The target is a bacterial type II toxin-antitoxin system HicA family toxin.

Target sequence: MPLKPLPYREVKRRLEAAGFGEVSQKGSHVKFAKSTDEGTRTAIVPRHREITIGTLGSILRQAGISVEEFEGL

Starting nanobody, numbered sequentially along its chain: QVQLQESGGGLVQPGGSLRLSCAASGRLSGVQGQSWFRQAPGKEREFVATAFYVTNQLFYADSVQGRFTVSRDNAKNTVYLQMNSLKPEDTAVYYCAIAIRPGRNRYKRYWGQGTQVTVSS

The predicted pose of the binder on its target:
């Protein structure tokens, strides 16, 4: 299933469902983090009405979430 | 399920201190971490602080860095927000949130009802 552009609020909701939480904000960018036994992963998400497919791909790579996992969130 | 109860809010003069508590009850296994958010009238809820349980890492919004401290008492299932050097712009309802993985699928976030903090001379 291909990625689609999504608003910030939906990307945030899905990252939170995956165990990420907001840990800082600089300007229009929000940093999310998830800590596990294996370490801490972070992803930076722009607070935009629409997050493009390319940006979303980068977010998922940072977060360590596959497209398949993300679409099930 | 999980219930959160915030307490410790009140009226304080600028420069004063308050300590907020968030007592958690219910099914608490699999807790990822605990966060504090706040919402002033007419504004969106904003991030204040997060504590991750596994790594004990702490994160703070820039606006509270150096003034607020998160701590926890696992024996009481309670997390605290110590707020020092309070300013009028810290006036808000403060909410505690907890993220828990109840099963294999995904994390669920639970929220308290909030506690009012008012900083005014």
């Amino acid at each position: 299933m291909p990625l689609k552009p999504l608003p910030y609020r939906e990307v945030k909701r899905r990252l939170e469902a995956a165990g990420f939480g907001e840990v800082s904000q600089k300007g229009s960018h929000v940093k999310f983090a998830k800590s596990t036994d294996e370490g801490t992963r972070t992803a930076i998400v722009p607070r935009h009405r629409e997050i493009t497919i390319g940006t979303l791909g980068s977010i998922l790579r940072q977060a360590g979430i596959s497209v398949e996992e993300f679409e099930g969130l | 399920q999980v219930q959160l109860q915030e307490s410790g809010g009140g009226l304080v003069q600028p420069g004063g201190s308050l300590r907020l508590s968030c007592a958690a009850s219910g099914r608490l296994s699999g807790v990822q971490g605990q966060s504090w958010f706040r919402q002033a009238p007419g504004k969106e809820r904003e991030f204040v602080a997060t504590a991750f349980y596994v790594t004990n890492q702490l994160f703070y919004a820039d606006s509270v860095q150096g003034r607020f401290t998160v701590s926890r008492d696992n024996a009481k299932n309670t997390v605290y927000l110590q707020m020092n050097s309070l300013k009028p712009e810290d006036t808000a309802v403060y909410y505690c949130a907890i993220a828990i993985r109840p099963g294999r699928n995904r994390y669920k976030r639970y929220w308290g009802q909030g506690t009012q903090v008012t900083v005014s001379s």

Every structure and binding outcome described here is computed rather than measured.

## Round 1

Q: Is predicted binding preserved, improved, or reduced following F59->I and R109->N in the starting nanobody?

A: Greatly reduced. In the starting design, binder F59 rests against target V23, and binder R109 forms a salt bridge with target E16. The variant cannot be placed reliably, so the loss of charge and aromatic surface is only a possible cause. The starting design remains the template, the best design so far.

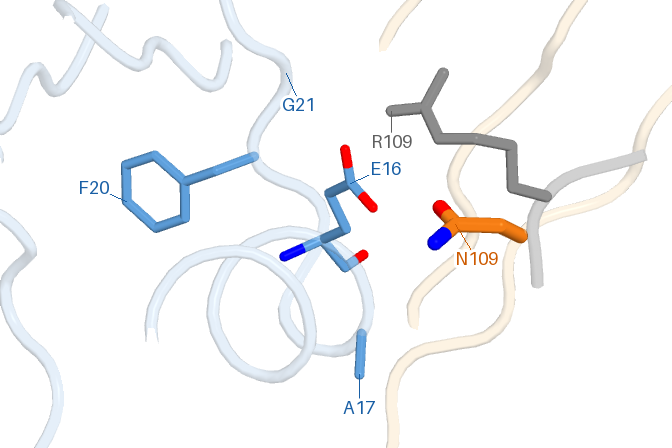
R109->N near target E16 and F20, with the old side chain gray, the new one orange and target residues blue. These views use one predicted model apiece and draw its polar contacts as dashes; the discussion ignores those that don't recur across predictions.

## Round 2

Q: Is the variant with R106->Q and R109->T predicted to bind less well than the template?

A: Yes, far less well. In the template, binder R106 lies against target A17 and L73 and hydrogen-bonds to the G72 backbone. Glutamine would remove its positive charge near target R13, but threonine also forfeits binder R109's salt bridge. No dependable pose emerges, and both replacements are dropped.

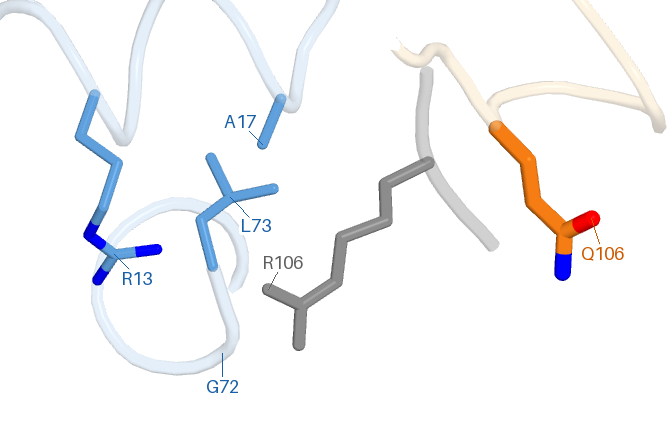
R106->Q beside target R13, A17, G72 and L73.

## Round 3

Q: Do Q32->S and G33->Q rate as positive, negative, or null for predicted affinity?

A: Positive, most likely. Binder Q32 hydrogen-bonds to the target backbone at G19 and S35. S32 makes no lasting contact, but the new Q33 takes over the G19 bond, perhaps from a better position in CDR1. Binder V54 also gains packing against target D37, and binder R109 against target E16. This becomes the template.

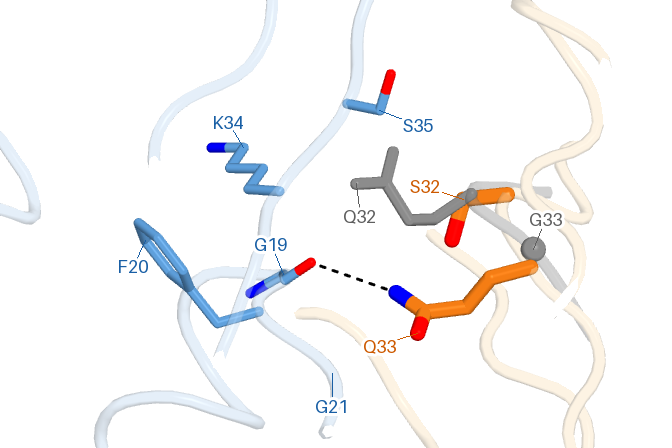
Q32->S and G33->Q near target G19, F20 and S35.

## Round 4

Q: Is modelled binding preserved, improved, or reduced following F52->L and Q57->E?

A: Improved. Binder F52 spans target V23, A33, K34 and S35, whereas leucine touches only S35. Binder E57 keeps glutamine's hydrogen bond to target T40 but not to S35. Binder T55 also loses its S35 bond, and binder V54 leaves target D37.

In exchange, the V54 backbone bonds to target S35, and binder Q33 bonds to the target's A33 backbone. The smaller leucine may let the loops settle differently. Both replacements enter the template.

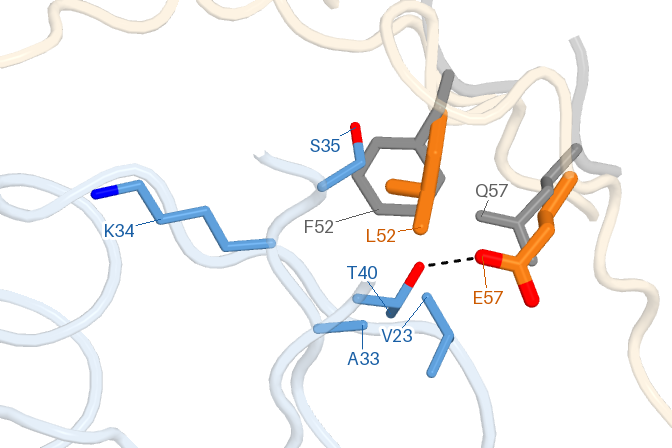
F52->L and Q57->E beside target V23, A33, S35 and T40.

## Round 5

Q: Is the variant with E57->L and R106->H expected to bind less well than the template?

A: Yes, less well. Binder L57 touches target T40, but its side chain cannot hydrogen-bond. Binder H106 stays against target A17 and L73 without arginine's bond to G72. The backbone bonds gained in round 4 vanish too, suggesting that packing alone does not replace these polar links. The template stands.

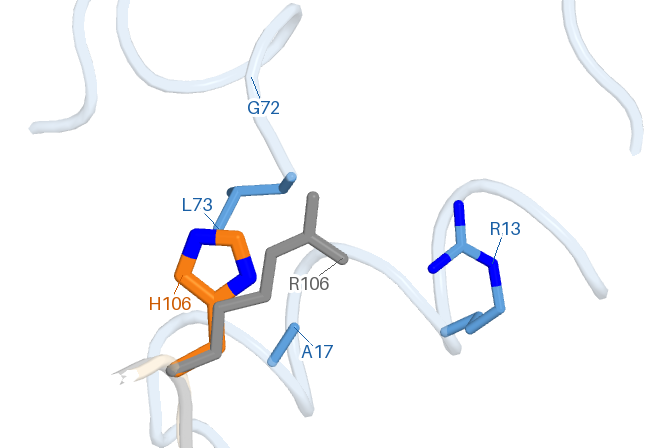
R106->H among target R13, A17, G72 and L73.

## Round 6

Q: Are Y107->D and R109->N positive, negative, or null for computed affinity?

A: Strongly negative, most likely. Binder Y107 covers target A17, A18, G19 and K34, while binder R109 pairs with target E16 and bonds to the F20 backbone. The variant has no reliable pose, but losing a ring and making CDR3 more negative near E16 could both hurt. Neither replacement is kept.

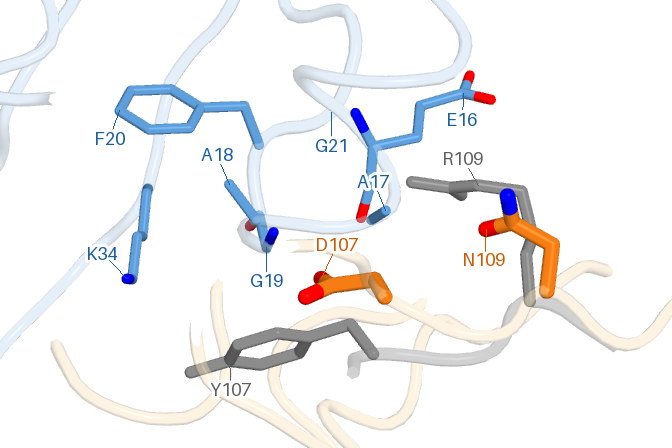
Y107->D and R109->N, overlaid on the template's pose, near target E16, A17 and K34.

## Round 7

Q: Is predicted binding preserved, improved, or reduced following T50->I and Y107->G?

A: Greatly reduced. Binder I50 touches target G21 and V23 but lacks threonine's hydroxyl, and the bond to the target's E22 backbone goes. Binder G107 retains the backbone-to-backbone bond with target A17 while losing all of tyrosine's packing. Either loss could contribute, and the template is unchanged.

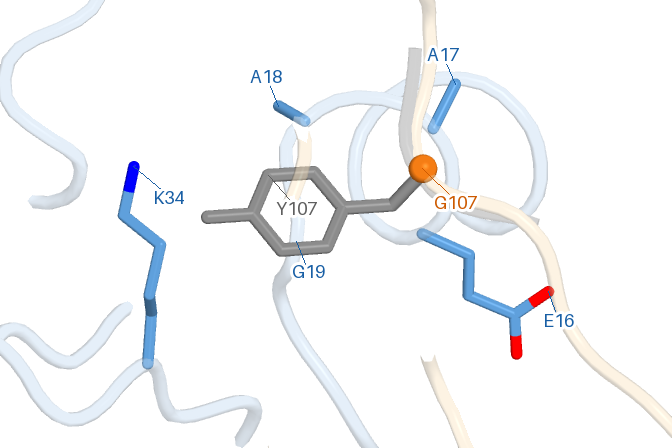
Y107->G beside target A17, A18, G19 and K34.

## Round 8

Q: Is the variant with Y53->N and Y107->R predicted to bind less well than the template?

A: Yes, far less well. Binder Y53 only grazes target S35, whereas binder Y107 lies across target A17 to G19. Flexible, charged arginine may be a poor substitute for that flat ring, though the variant's placement is too uncertain to tell. The template stays.

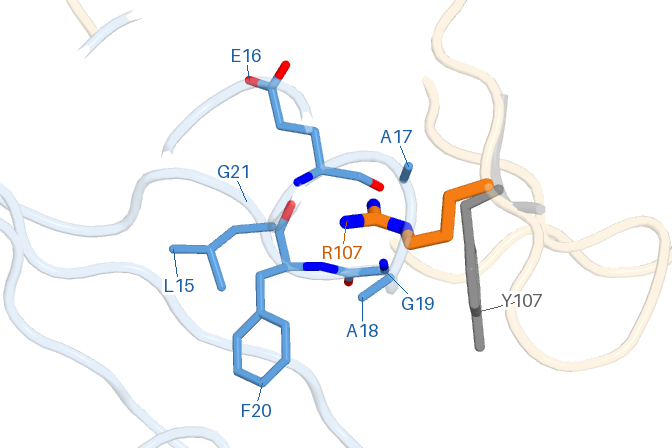
Y107->R, overlaid on the template's pose, near target A17, A18 and G19.

## Round 9

Q: Do Q33->I and R109->H rate as positive, negative, or null for modelled affinity?

A: Negative, most likely. Binder I33 trades glutamine's bonds to the target backbone at G19 and A33 for nonpolar contact with F20. Binder H109 touches target E16 and bonds to its backbone, but arginine's salt bridge and F20 bond are gone. The new contacts apparently fail to compensate, and the pair is dropped.

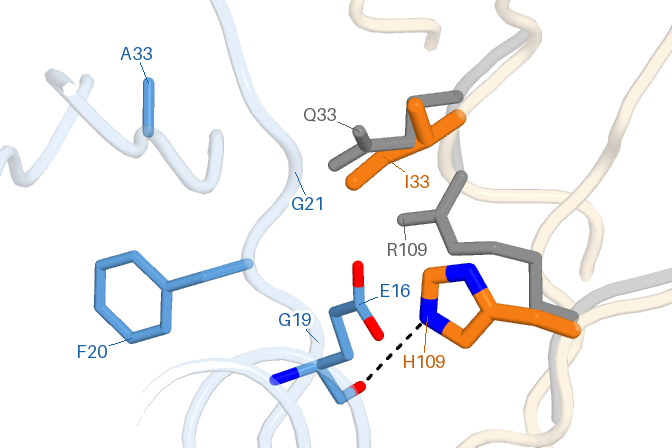
Q33->I and R109->H near target E16, G19, F20 and A33.

## Round 10

Q: Is computed binding preserved, improved, or reduced following Y107->W and R109->Y?

A: Reduced. Binder W107 reproduces tyrosine's contacts. Binder Y109 still leans on target E16, without the salt bridge or the bond to target F20. That points toward position 109, although a cost from the bulkier tryptophan cannot be excluded. The template is retained.

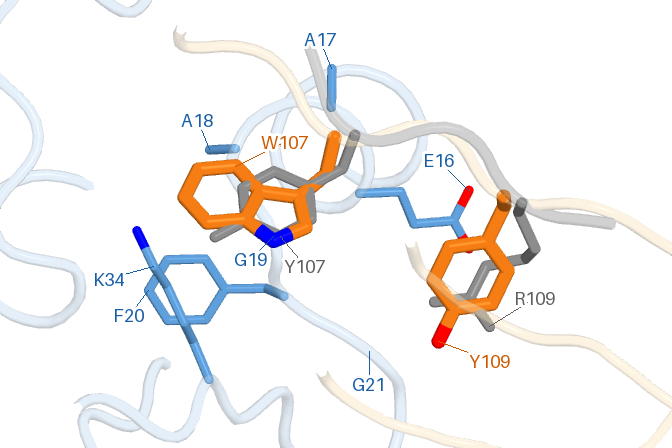
Y107->W and R109->Y beside target E16, A17, F20 and K34.

## Round 11

Q: Is the variant with Y53->N and R109->S expected to bind less well than the template?

A: Yes, less well. Binder position 53 merely brushes target S35 with either side chain. Short, neutral S109 loses arginine's hold on target E16 and F20, which seems the likelier cause, despite a new bond from binder R106 to the target's L73 backbone. Neither replacement carries forward.

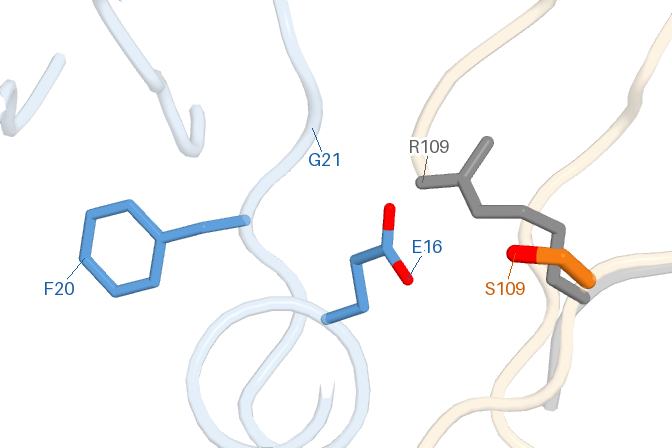
R109->S near target E16, F20 and G21.

## Round 12

Q: Are T50->K and V54->Y positive, negative, or null for predicted affinity?

A: Strongly negative, most likely. In the template, binder T50 fits against target E22 and V23, and binder V54 against target S35 and T36. Both new side chains are much larger and may crowd these sites, but no trustworthy pose is available to show it. The template holds.

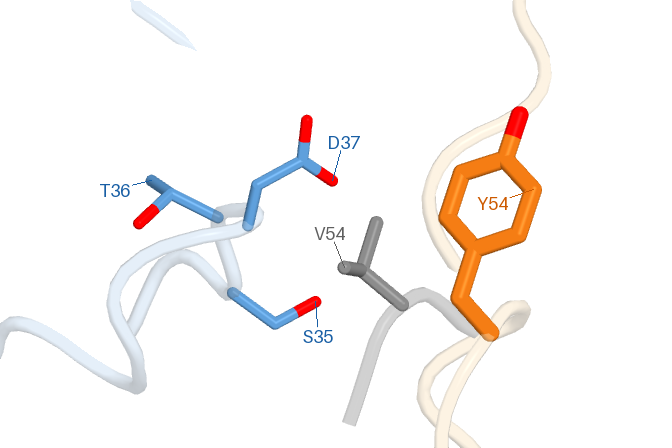
V54->Y, overlaid on the template's pose, beside target S35, T36 and D37.

## Round 13

Q: Is modelled binding preserved, improved, or reduced following Q33->N and V54->I?

A: Improved. Binder N33 keeps the backbone bond to target G19 but not to A33, and binder I54 preserves valine's contacts with target S35 and T36. Binder S32 now touches and bonds to G19, and binder L52 reaches A33, although binder T55 lets go of target G39 and T40. The shorter amide may draw CDR1 closer. This becomes the template.

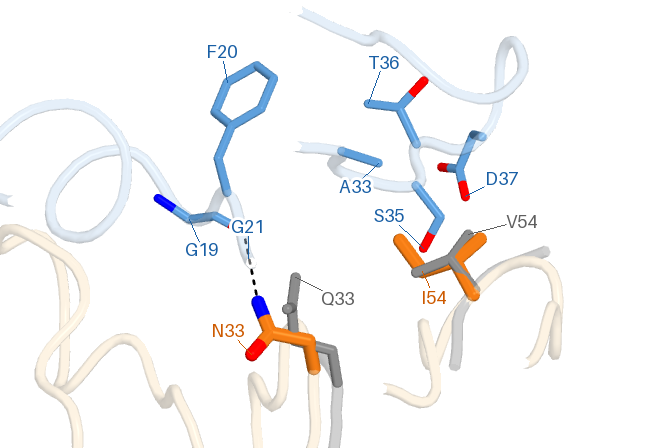
Q33->N and V54->I near target G19, A33, S35 and T36.

## Round 14

Q: Is the variant with L52->F and F59->N predicted to bind less well than the template?

A: Yes, far less well. Binder F52 regains its wider contact, including target V23 and K34, but binder I54 loses its backbone bond to target S35, mirroring round 4. Binder N59 still meets target V23, though a small polar group probably covers valine poorly, and binder T50 slips off V23. Both replacements are discarded.

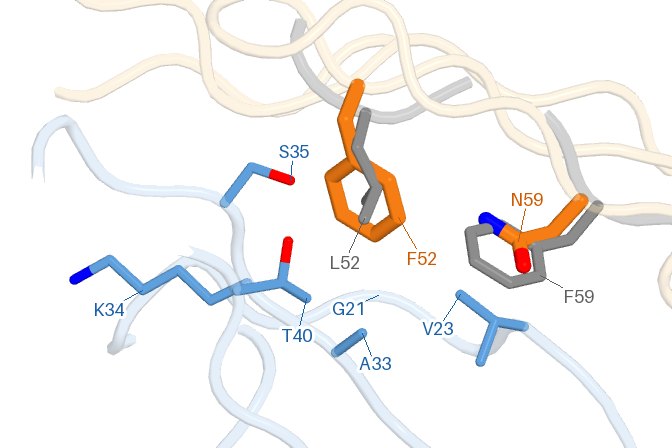
L52->F and F59->N beside target V23, A33, K34 and S35.

## Round 15

Q: Do F59->Y and Y107->A rate as positive, negative, or null for expected affinity?

A: Negative, most likely. Binder Y59 keeps a ring against target V23. Binder A107 holds on to target A17 but cannot reach A18, G19 or K34. Binder R101 picks up contact with A18, yet brings its positive charge near K34. The missing ring at 107 is a plausible cause, and the template stays.

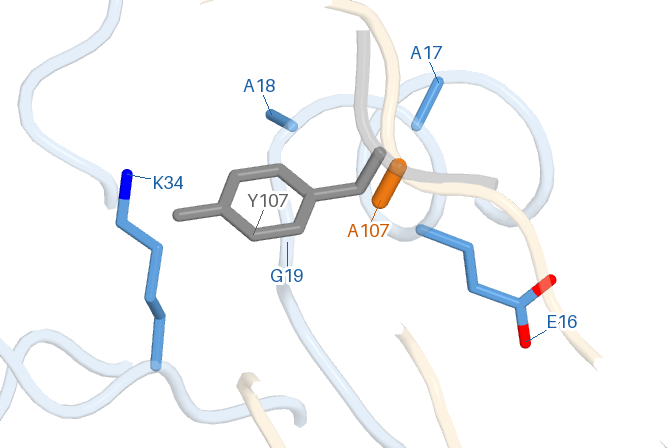
Y107->A near target A17, A18, G19 and K34.

## Round 16

Q: Is predicted binding preserved, improved, or reduced following N33->R and R109->Y?

A: Greatly reduced. Binder R33 bonds to the target backbone at F20 instead of G19, while binder S32 and L52 lose their round 13 gains. Binder Y109 rests on target E16, which R109 only skims in this template. The long arginine at 33 may displace CDR1, and the pair is not kept.

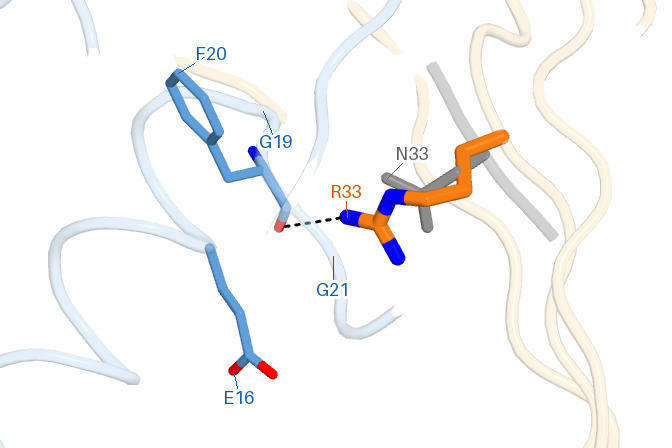
N33->R beside target G19, F20 and G21.

## Round 17

Q: Is the variant with I54->T and F59->I computed to bind less well than the template?

A: Yes, far less well. Binder T54 keeps the contacts with target S35 and T36, and binder I59 still meets target V23. Binder L52 leaves target A33, while binder F37 gains target E22. These small shifts do not explain so large a drop. The template is unchanged.

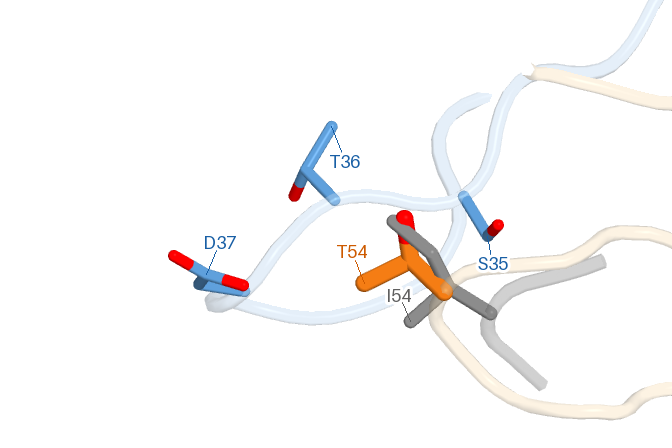
I54->T near target S35, T36 and D37.

## The resulting design

The best design combines rounds 3, 4 and 13, carrying Q32->S, G33->N, F52->L, V54->I and Q57->E. It is predicted to bind far better than the start, with a confidently modelled interface.

Final sequence: QVQLQESGGGLVQPGGSLRLSCAASGRLSGVSNQSWFRQAPGKEREFVATALYITNELFYADSVQGRFTVSRDNAKNTVYLQMNSLKPEDTAVYYCAIAIRPGRNRYKRYWGQGTQVTVSS

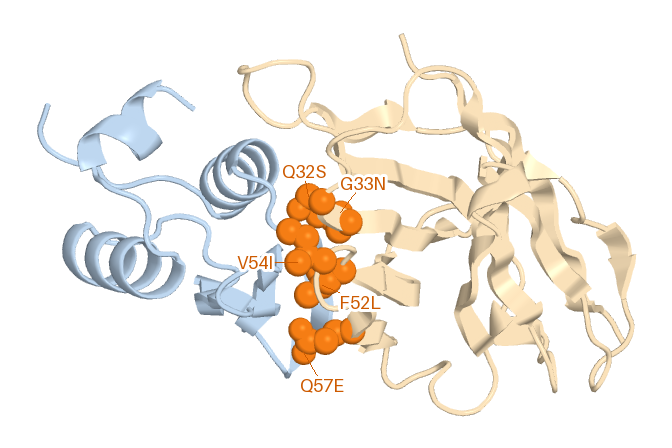
The whole final complex, with the target pale blue, the binder pale orange and side chains that differ from the start as orange spheres.

## What this target wants

Replacements always come in pairs here, so preferences at single positions are inferences. The predictions favor compact polar groups facing the target's backbone: binder S32 and N33 at target G19, and binder T50 at target E22. Around target S35, they favor medium aliphatic side chains at binder 52 and 54, with binder E57 hydrogen-bonding to target T40.

They also favor aromatic cover, from binder F59 and the unvaried F47 on target V23, and from binder Y107 across target A17 to G19 and K34. Binder R106, which bonds to the target's G72 backbone, appears worth keeping. So does binder R109: every variant replacing it fares worse, although its salt bridge is absent from the final model.

The predictions argue against long or bulky replacements such as R33, K50 and Y54 in the binder, against exchanging its hydrogen-bonding side chains for nonpolar ones, and against removing its rings at 59 and 107.